The nanobody described here covered a patch of phosphoribosylformylglycinamidine synthase subunit PurS made up of a lysine-rich helix, neighboring strands bearing acidic and hydrophobic side chains, and adjoining loops. All structures were generated by modelling, and the effects on binding were predicted from them, not measured.

Target sequence: MEITVNIFFKEGVLDPQGKAIQKALHSLNFHKVSEVKIAKQIKIKLDEKDKEKAKKEVIQMCEELLVNSVIEDYELVL

Starting nanobody, numbered sequentially rather than by an antibody scheme: DVQLVESGGGLVQPGGSLRLSCAASGFIDNIRIMGWFRQAPGKEREFIGAIHVVLGTTYYAVSEKGRFTISRDNSKNTLYLQMNSLRPEDTAVYYCAATTIISDGARYPRYYAYWGQGTLVTVSS

Co-folded model of the target and the binder:
């Protein structure tokens, strides 16, 4: 079973990579760009056939390792 | 999309109890947190509490300590709010809300994408 996790910065948190990309785009004359935000998508293939069990396991992985809850929020996509 | 329908509001005497229900329907498979809010006339929406629909854990606003209980029936996709020891200051429109986002900021209305129409609770002698 594959579960997708979308991980993104909380509102108000600085995104250094997004800021760097914005500067680079401005230097290439894309001056209408007001903000660039970077998110990550983690696709997890696990050997579990029970959909509800799989959701719980992936949430635990996010809480323990994959997501920094101080600066990030996340969504599961099935 | 997602539809939330509250019911169970009404008139109750001080010290009384009331149970609100919120039926969820539509594309609900990605809903991760459901919560209860209330809004008294002339005030902002106030967070009451929420439940993590996968983990079953609940959390509450400090101000609601011990009087309100949130539960959920997964087989009916229904969220409940049990309110005990009601006071006149509990008079408000009560809203059910839902979100796909897992966040420790889920006490704030802006994290919720889906809202019910509200149900009026009046606490008066």
């Amino acid at each position: 079973m594959e579960i997708t996790v979308n991980i993104f910065f909380k509102e108000g948190v600085l995104d250094p990579q997004g800021k760097a990309i914005q500067k680079a785009l401005h230097s290439l004359n894309f001056h209408k760009v007001s903000e660039v935000k970077i998110a990550k998508q983690i696709k997890i293939k696990l050997d579990e056939k029970d959909k509800e069990k799989a959701k719980k396991e992936v949430i635990q992985m996010c809480e323990e390792l994959l997501v920094n809850s101080v600066i990030e929020d996340y969504e599961l996509v099935l | 999309d997602v539809q939330l329908v509250e019911s169970g509001g009404g008139l109750v005497q001080p010290g009384g109890s009331l149970r609100l229900s919120c039926a969820a329907s539509g594309f609900i498979d990605n809903i991760r947190i459901m919560g209860w809010f209330r809004q008294a006339p002339g005030k902002e929406r106030e967070f009451i509490g929420a439940i993590h629909v996968v983990l079953g854990t609940t959390y509450y606003a400090v101000s609601e300590k011990g009087r309100f209980t949130i539960s959920r029936d997964n087989s009916k996709n229904t969220l409940y709010l049990q309110m005990n020891s009601l006071r006149p200051e509990d008079t408000a429109v009560y809203y059910c809300a839902a979100t796909t986002i897992i966040s420790d900021g889920a006490r704030y209305p802006r994290y919720y994408a889906y809202w019910g129409q509200g149900t009026l609770v009046t606490v008066s002698s």

At the start, the binder's CDR2 residues Val54 and Leu55 rested on the target helix around Ile59. In CDR3, Thr100 to Ser103 ran alongside target residues Asp73 to Glu75, while Asp104 and Arg110 formed salt bridges with target Lys10 and Glu11, respectively. Each design was made from, and compared with, the best design so far, and mutations were carried forward only where stated.

Mutating arginine 32 to leucine in CDR1 was predicted to leave the stability of the complex about the same. The arginine had sat near the like charge of target Lys55, whereas the leucine grazed target Ile59 and Leu76. Any relief of repulsion may have been offset in CDR3, where Ile101 lost its packing against target Glu75 and Ile102 against target Ile59.

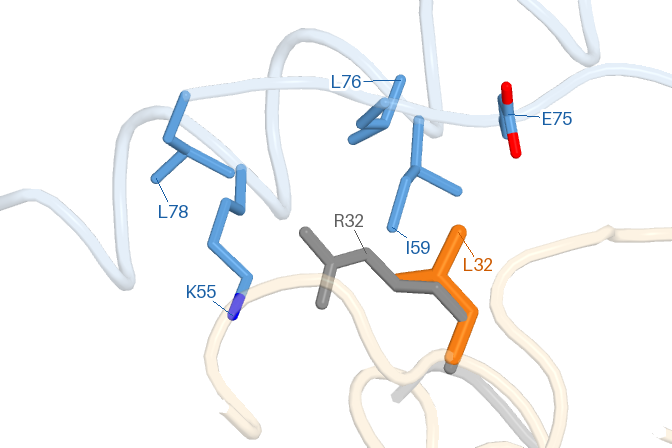
Arginine 32 to leucine, with the old side chain in gray, the new one in orange, and target residues including Lys55, Ile59 and Leu76 in blue. In every panel, a dashed line is a polar contact in that particular model; the text goes by what most predictions agree on, which may be fewer bonds.

Valine 54 to methionine, together with arginine 110 to leucine, was predicted to destabilize the complex greatly. The valine had packed against target Lys56 and Ile59, and the arginine had paired with target Glu11. The variant could not be placed reliably; the longer methionine may have crowded the helix, but neither mutation was tested alone.

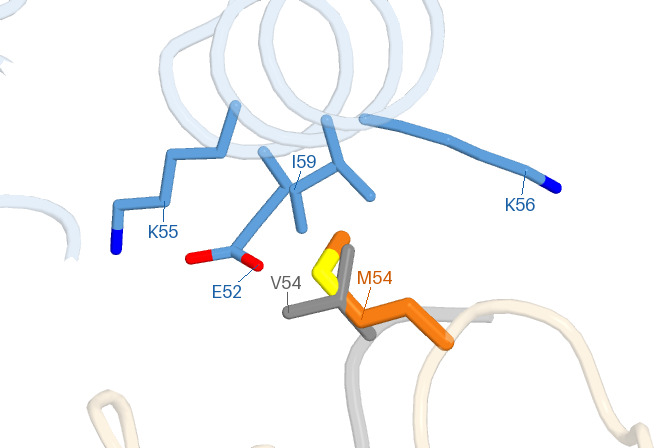
Valine 54 to methionine, with target Glu52, Lys55, Lys56 and Ile59.

A design combining isoleucine 101 to tyrosine and aspartate 104 to arginine was predicted to be strongly destabilizing. The isoleucine had lain against target Phe8, Asp73 and Glu75, and the aspartate had paired with target Lys10. No dependable binding mode emerged. A bulky ring on the strands, a positive charge beside the lysine, or both could have been responsible.

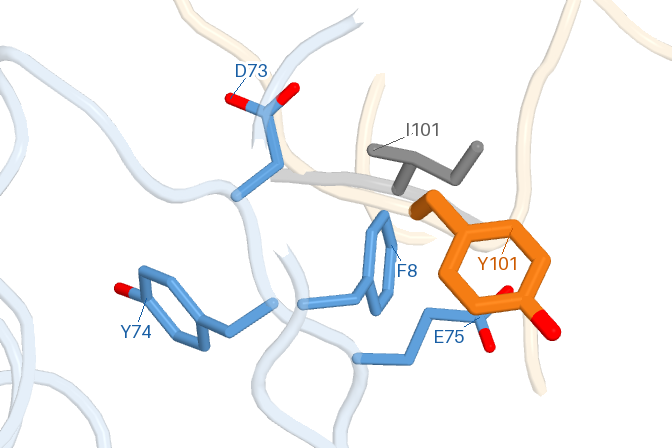
Isoleucine 101 to tyrosine, overlaid on the earlier pose, with target Phe8, Asp73, Tyr74 and Glu75.

Changing tyrosine 111 to asparagine in CDR3 caused a large predicted destabilization. The tyrosine had only brushed target Asp73, yet without it the binder's position became uncertain. So light a contact did not explain the result, though the ring may have helped support the loop's shape.

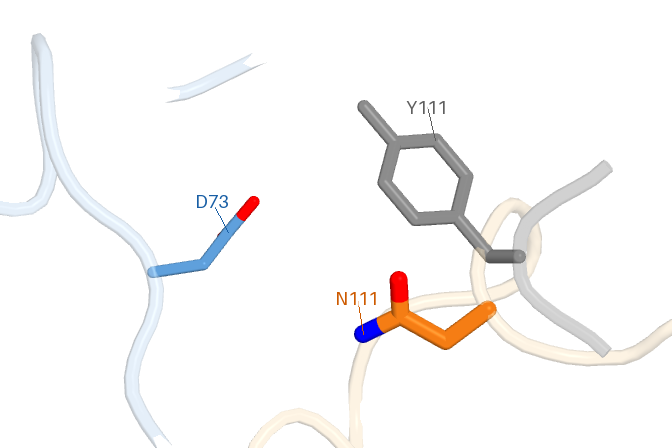
Tyrosine 111 to asparagine, with target Asp73.

Valine 54 to tyrosine, serine 103 to arginine, arginine 110 to isoleucine and tyrosine 111 to lysine were jointly predicted to destabilize the complex severely. The serine had packed against target Asp73 and hydrogen-bonded to it, and the other mutations disturbed contacts with the target's helix, Glu11 and Asp73. Large side chains at binder positions 54 and 103 may not have fitted, but without a credible structure no cause could be singled out.

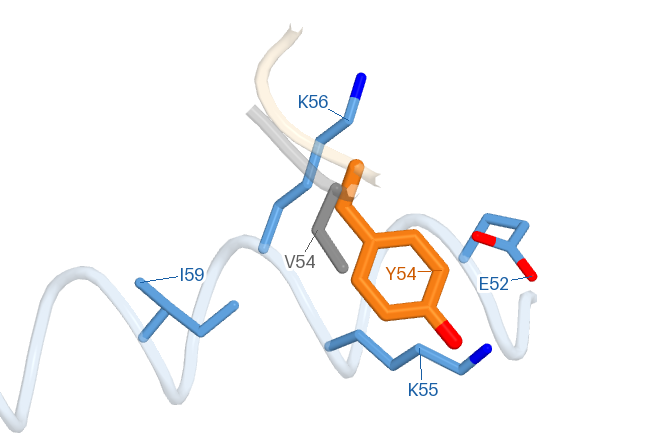
Valine 54 to tyrosine, superimposed on the earlier pose, with target Glu52, Lys55, Lys56 and Ile59.

With arginine 32 to lysine, leucine 55 to valine, tyrosine 111 to alanine and alanine 113 to serine, the complex was predicted to be far less stable. Of the original residues, only Leu55 had packed appreciably on the target, at Ile59. The new contacts could not be established. Loss of the binder's Tyr111 was a plausible contributor, given the effect of replacing it alone.

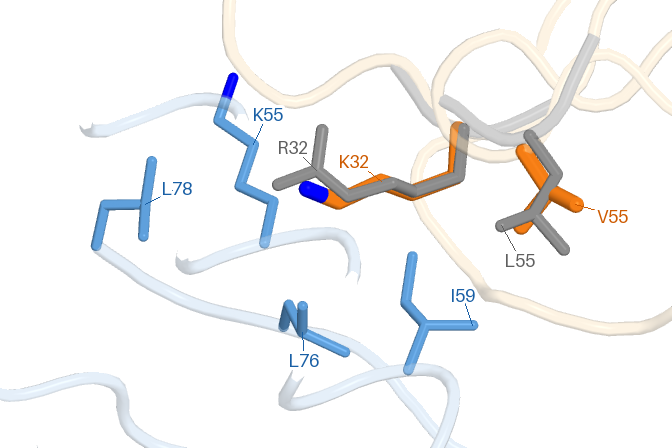
Arginine 32 to lysine and leucine 55 to valine, overlaid on the earlier pose, with target Lys55, Ile59, Leu76 and Leu78.

Histidine 52 to tryptophan, threonine 100 to arginine, isoleucine 102 to serine and serine 103 to histidine together produced a large predicted loss of stability. The histidine had just reached target Ile59, while the three CDR3 residues had hydrogen-bonded to target Glu75, Tyr74 (through the backbone) and Asp73. The variant had no well-defined placement, perhaps because so much of the strand-binding segment changed at once.

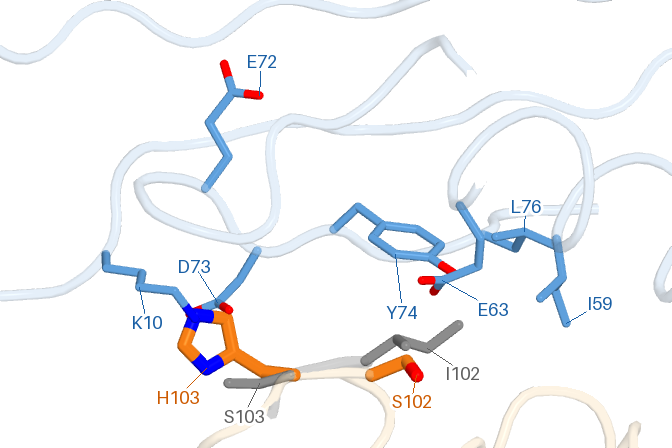
Isoleucine 102 to serine and serine 103 to histidine, laid onto the earlier pose, with target residues including Ile59, Asp73 and Tyr74.

On its own, aspartate 104 to histidine was predicted to destabilize the complex greatly. The aspartate had formed a salt bridge with target Lys10 despite lying near the like charge of target Asp73. The histidine's contacts were unresolved, but a bulkier, largely neutral ring was probably a poor partner for the lysine.

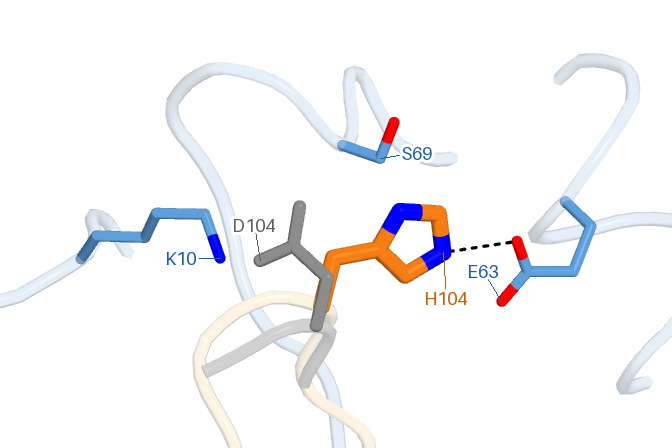
Aspartate 104 to histidine, with target Lys10, Glu63 and Ser69.

Mutation of isoleucine 102 to phenylalanine sharply lowered the predicted stability. The isoleucine had packed against target Ile59 and Tyr74 while its backbone hydrogen-bonded to that of Tyr74. The variant gave no trustworthy arrangement, suggesting that this site between helix and strand required a particular shape as well as hydrophobicity.

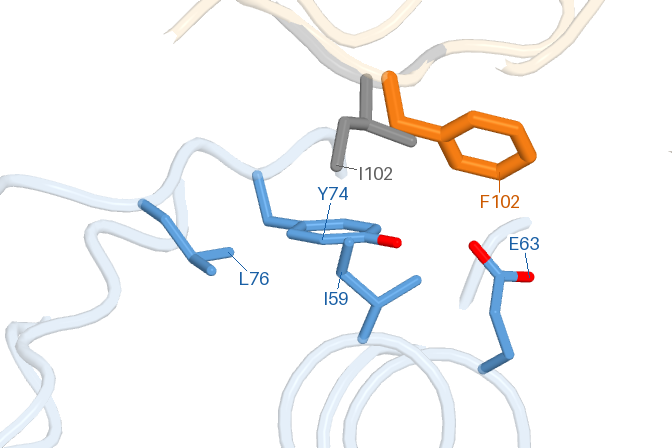
Isoleucine 102 to phenylalanine, with target Ile59, Glu63, Tyr74 and Leu76.

A design carrying aspartate 29 to serine, arginine 32 to leucine, arginine 110 to glycine and tyrosine 111 to leucine was predicted to destabilize the complex severely. The CDR1 aspartate had lightly contacted target Lys51 and Lys55, and the new interface could not be defined. Since the binder's Leu32 had been neutral alone, suspicion fell on the other mutations, including another replacement of Tyr111.

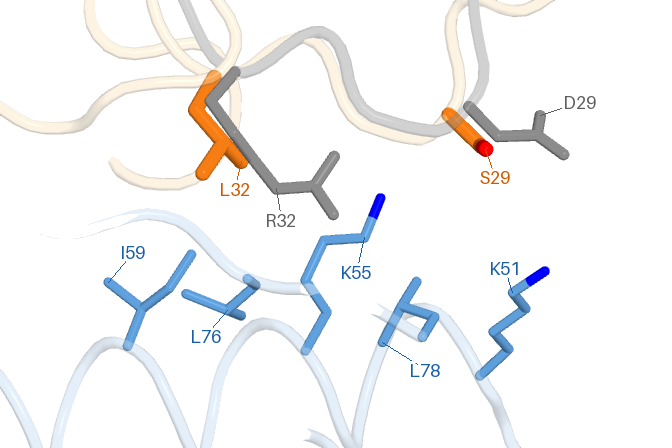
Arginine 32 to leucine and aspartate 29 to serine, with target residues including Lys51, Lys55 and Ile59.

Alanine 113 to serine made essentially no difference to predicted stability. Neither side chain at this CDR3 position kept a consistent contact with the target, so the added hydroxyl presumably had little to act on.

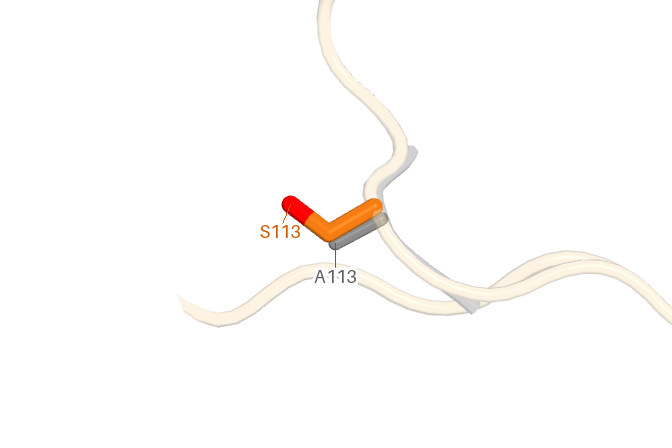
Alanine 113 to serine, with no target residue near enough to be drawn.

Aspartate 104 to lysine was predicted to destabilize the complex. It reversed the charge of the residue that had paired with target Lys10, and the binding geometry became uncertain. Repulsion between the lysines was plausible, although the contacts did not explain why the penalty was smaller than with histidine.

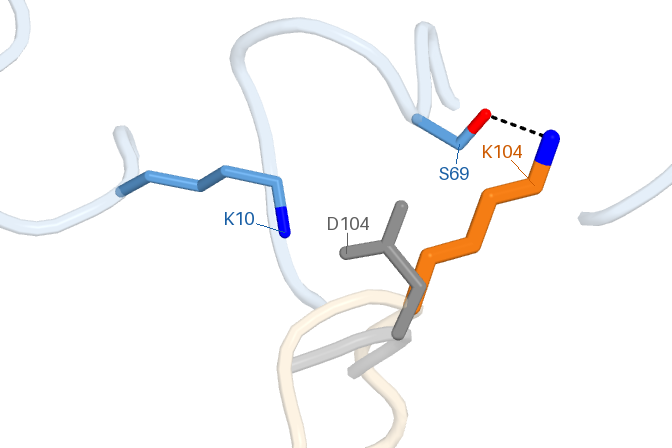
Aspartate 104 to lysine, with target Lys10 and Ser69.

Glycine 105 to aspartate was predicted to stabilize the complex, giving a new best design so far. The glycine had made no lasting contact, whereas the aspartate took over the salt bridge to target Lys10. The binder's Asp104 now hydrogen-bonded to target Ser69 and no longer lay close to target Asp73. The gain may have come from keeping the charge pair while shedding that repulsion.

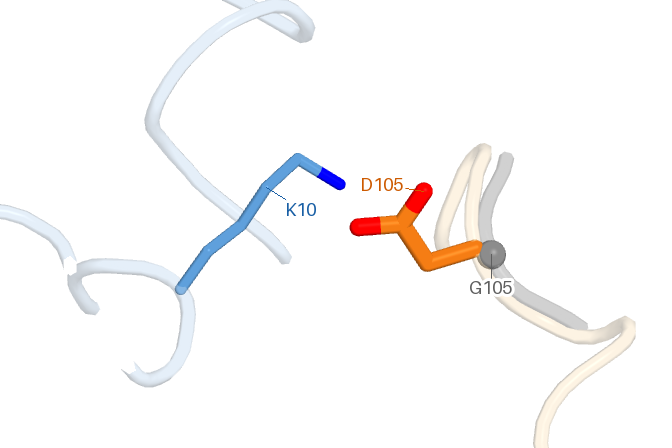
Glycine 105 to aspartate, with target Lys10.

Changing aspartate 105 to isoleucine was predicted to be highly destabilizing. The carboxylate paired with target Lys10 was removed, and the binder could no longer be positioned with confidence. A branched hydrocarbon likely offered the lysine nothing in return.

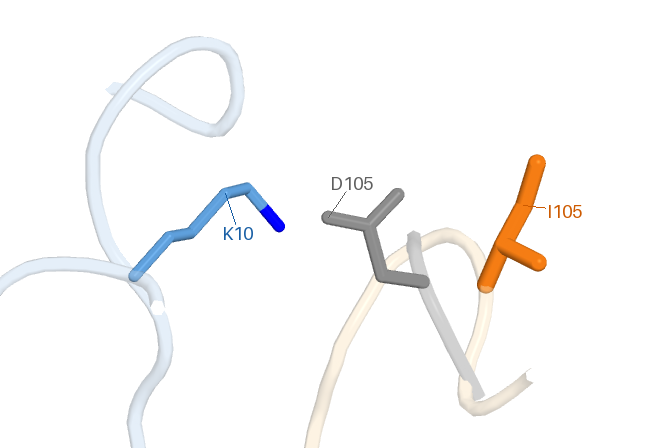
Aspartate 105 to isoleucine, with target Lys10.

Valine 54 to threonine raised the predicted stability of the complex and was carried forward. The threonine kept the valine's packing against target Lys56 and Ile59 and added target Lys55. Its similar shape probably preserved the fit, while its hydroxyl may have better suited the polar surroundings of the lysines.

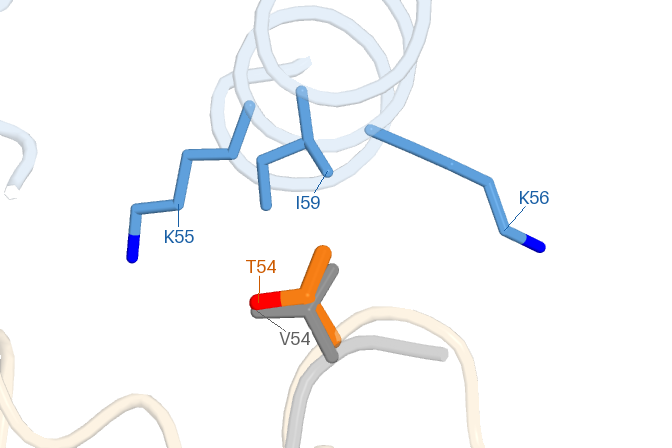
Valine 54 to threonine, with target Lys55, Lys56 and Ile59.

Arginine 107 to glutamine was predicted neither to stabilize nor to destabilize the complex appreciably. This CDR3 position had no persistent target contact before or after. A salt bridge between binder Asp29 and target Lys51, present in the best design so far, disappeared without evident cost.

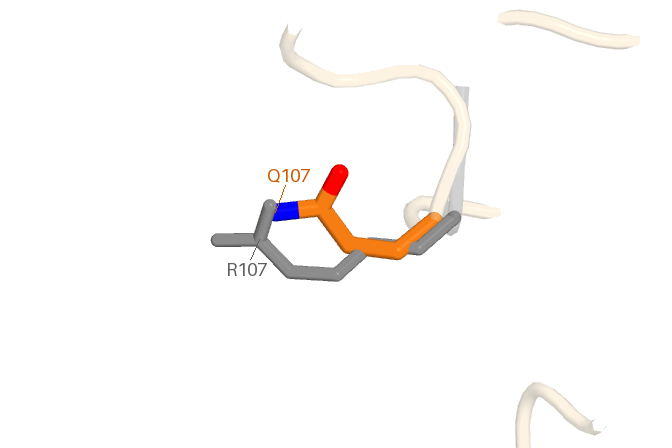
Arginine 107 to glutamine, with no target residue close enough to show.

Histidine 52 to asparagine, leucine 55 to valine, aspartate 104 to threonine and alanine 106 to valine were together predicted to stabilize the complex, and all were kept. In CDR2, Asn52 skimmed target Ile59 as the histidine had, and Val55 packed against target Lys56 as well as Ile59. In CDR3, Thr104 hydrogen-bonded to target Lys10 and the backbone of Ser69, where the aspartate had bonded only to Ser69, and Val106 stayed clear of the target.

Elsewhere, binder Thr100 and Asp105 gained packing against target Glu75 and Lys10, respectively, while binder Tyr111 lost packing against target Asp73. A small, neutral hydrogen-bonding residue may have suited position 104 once its neighbor supplied the charge, but no mutation's share was isolated.

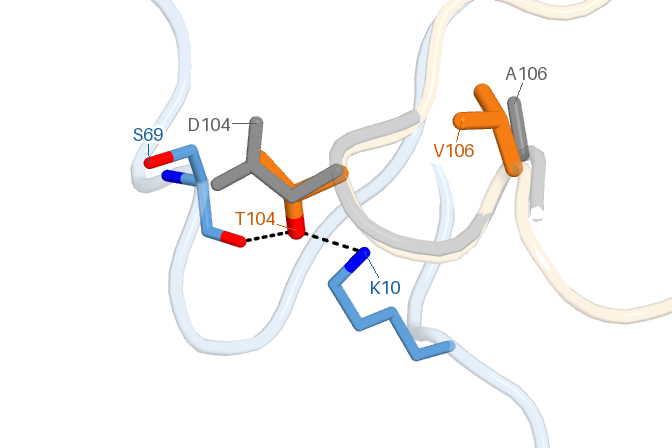
Aspartate 104 to threonine and alanine 106 to valine, with target Lys10 and Ser69.

Pairing arginine 32 to glycine with arginine 110 to serine was predicted to stabilize the complex, and this became the best design so far. Neither new residue held a target contact, so both the like charge near target Lys55 and the packing and salt bridge with target Glu11 were gone. In CDR1, Asp29 gained a backbone hydrogen bond to target Lys55, and Asn30 bonded to the backbone of target Leu78.

Binder Thr100 lost its packing on target Glu75, and Thr104 its bond to target Ser69. A closer, less repulsive fit of CDR1 may have outweighed the losses, although the two mutations were not separated.

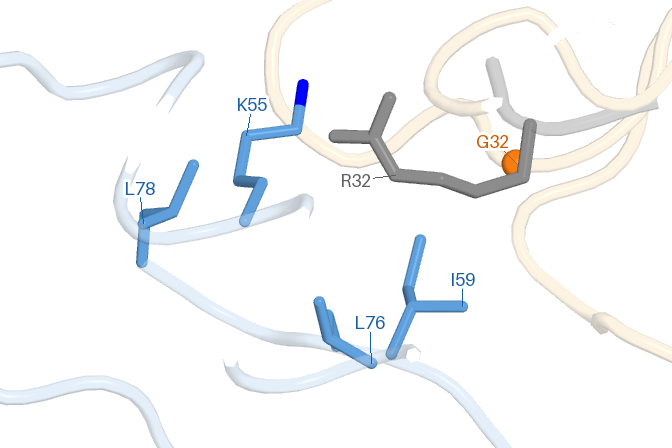
Arginine 32 to glycine, with target Lys55, Ile59, Leu76 and Leu78.

Isoleucine 31 to leucine left the predicted stability about where it was. Neither residue at this CDR1 position steadily engaged the target, consistent with a conservative exchange outside the contact surface.

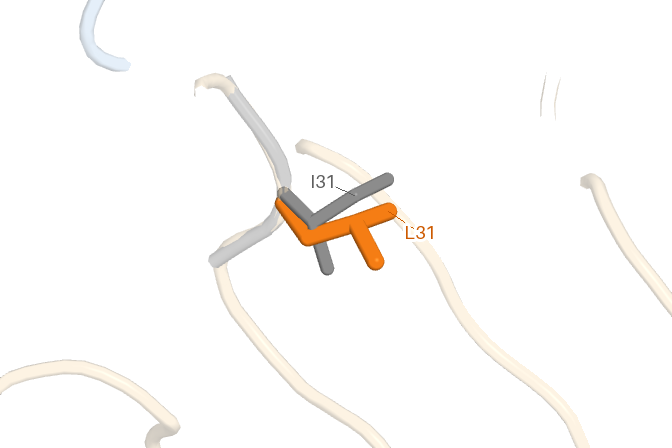
Isoleucine 31 to leucine, with no target residue near enough to appear.

The best design overall was the one that introduced Gly32 and Ser110, and it also carried Asn52, Thr54, Val55, Thr104, Asp105 and Val106. Its interface was modelled with confidence, and its complex was predicted to be far more stable than the starting one.

Final sequence: DVQLVESGGGLVQPGGSLRLSCAASGFIDNIGIMGWFRQAPGKEREFIGAINVTVGTTYYAVSEKGRFTISRDNSKNTLYLQMNSLRPEDTAVYYCAATTIISTDVRYPSYYAYWGQGTLVTVSS

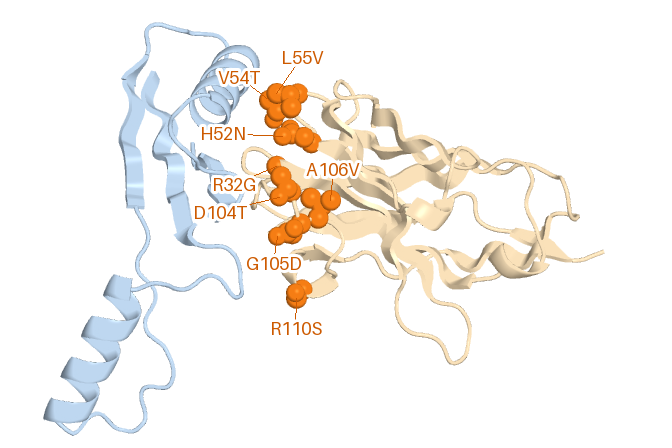
The whole final complex, with the target in pale blue, the binder in pale orange and the side chains that differ from the start as orange spheres.

Taken together, the predictions favored a CDR3 fitted closely to the target's strand. Small hydroxyl residues, Thr100 and Ser103, hydrogen-bonded to target Glu75 and Asp73, while the branched hydrophobic Ile101 and Ile102 covered target Phe8, Ile59 and Tyr74. Target Lys10 was best served by an aspartate at binder position 105, with hydrogen bonds from Ser103 and Thr104. Binder Tyr111, which ended up hydrogen-bonded to target Asp73, appeared worth preserving, since every design lacking it was predicted to be much less stable.

Against the target helix, the predictions favored compact, branched side chains at binder positions 54 and 55, and a CDR1 whose Asp29 and Asn30 could reach target Lys51, Lys55 and Leu78. The salt bridge to target Glu11 was dispensable in that setting. They disfavored phenylalanine at binder position 102, histidine or lysine at 104 and isoleucine at 105 and, less certainly because these arose only in combinations, bulky residues at 54, 100, 101 and 103.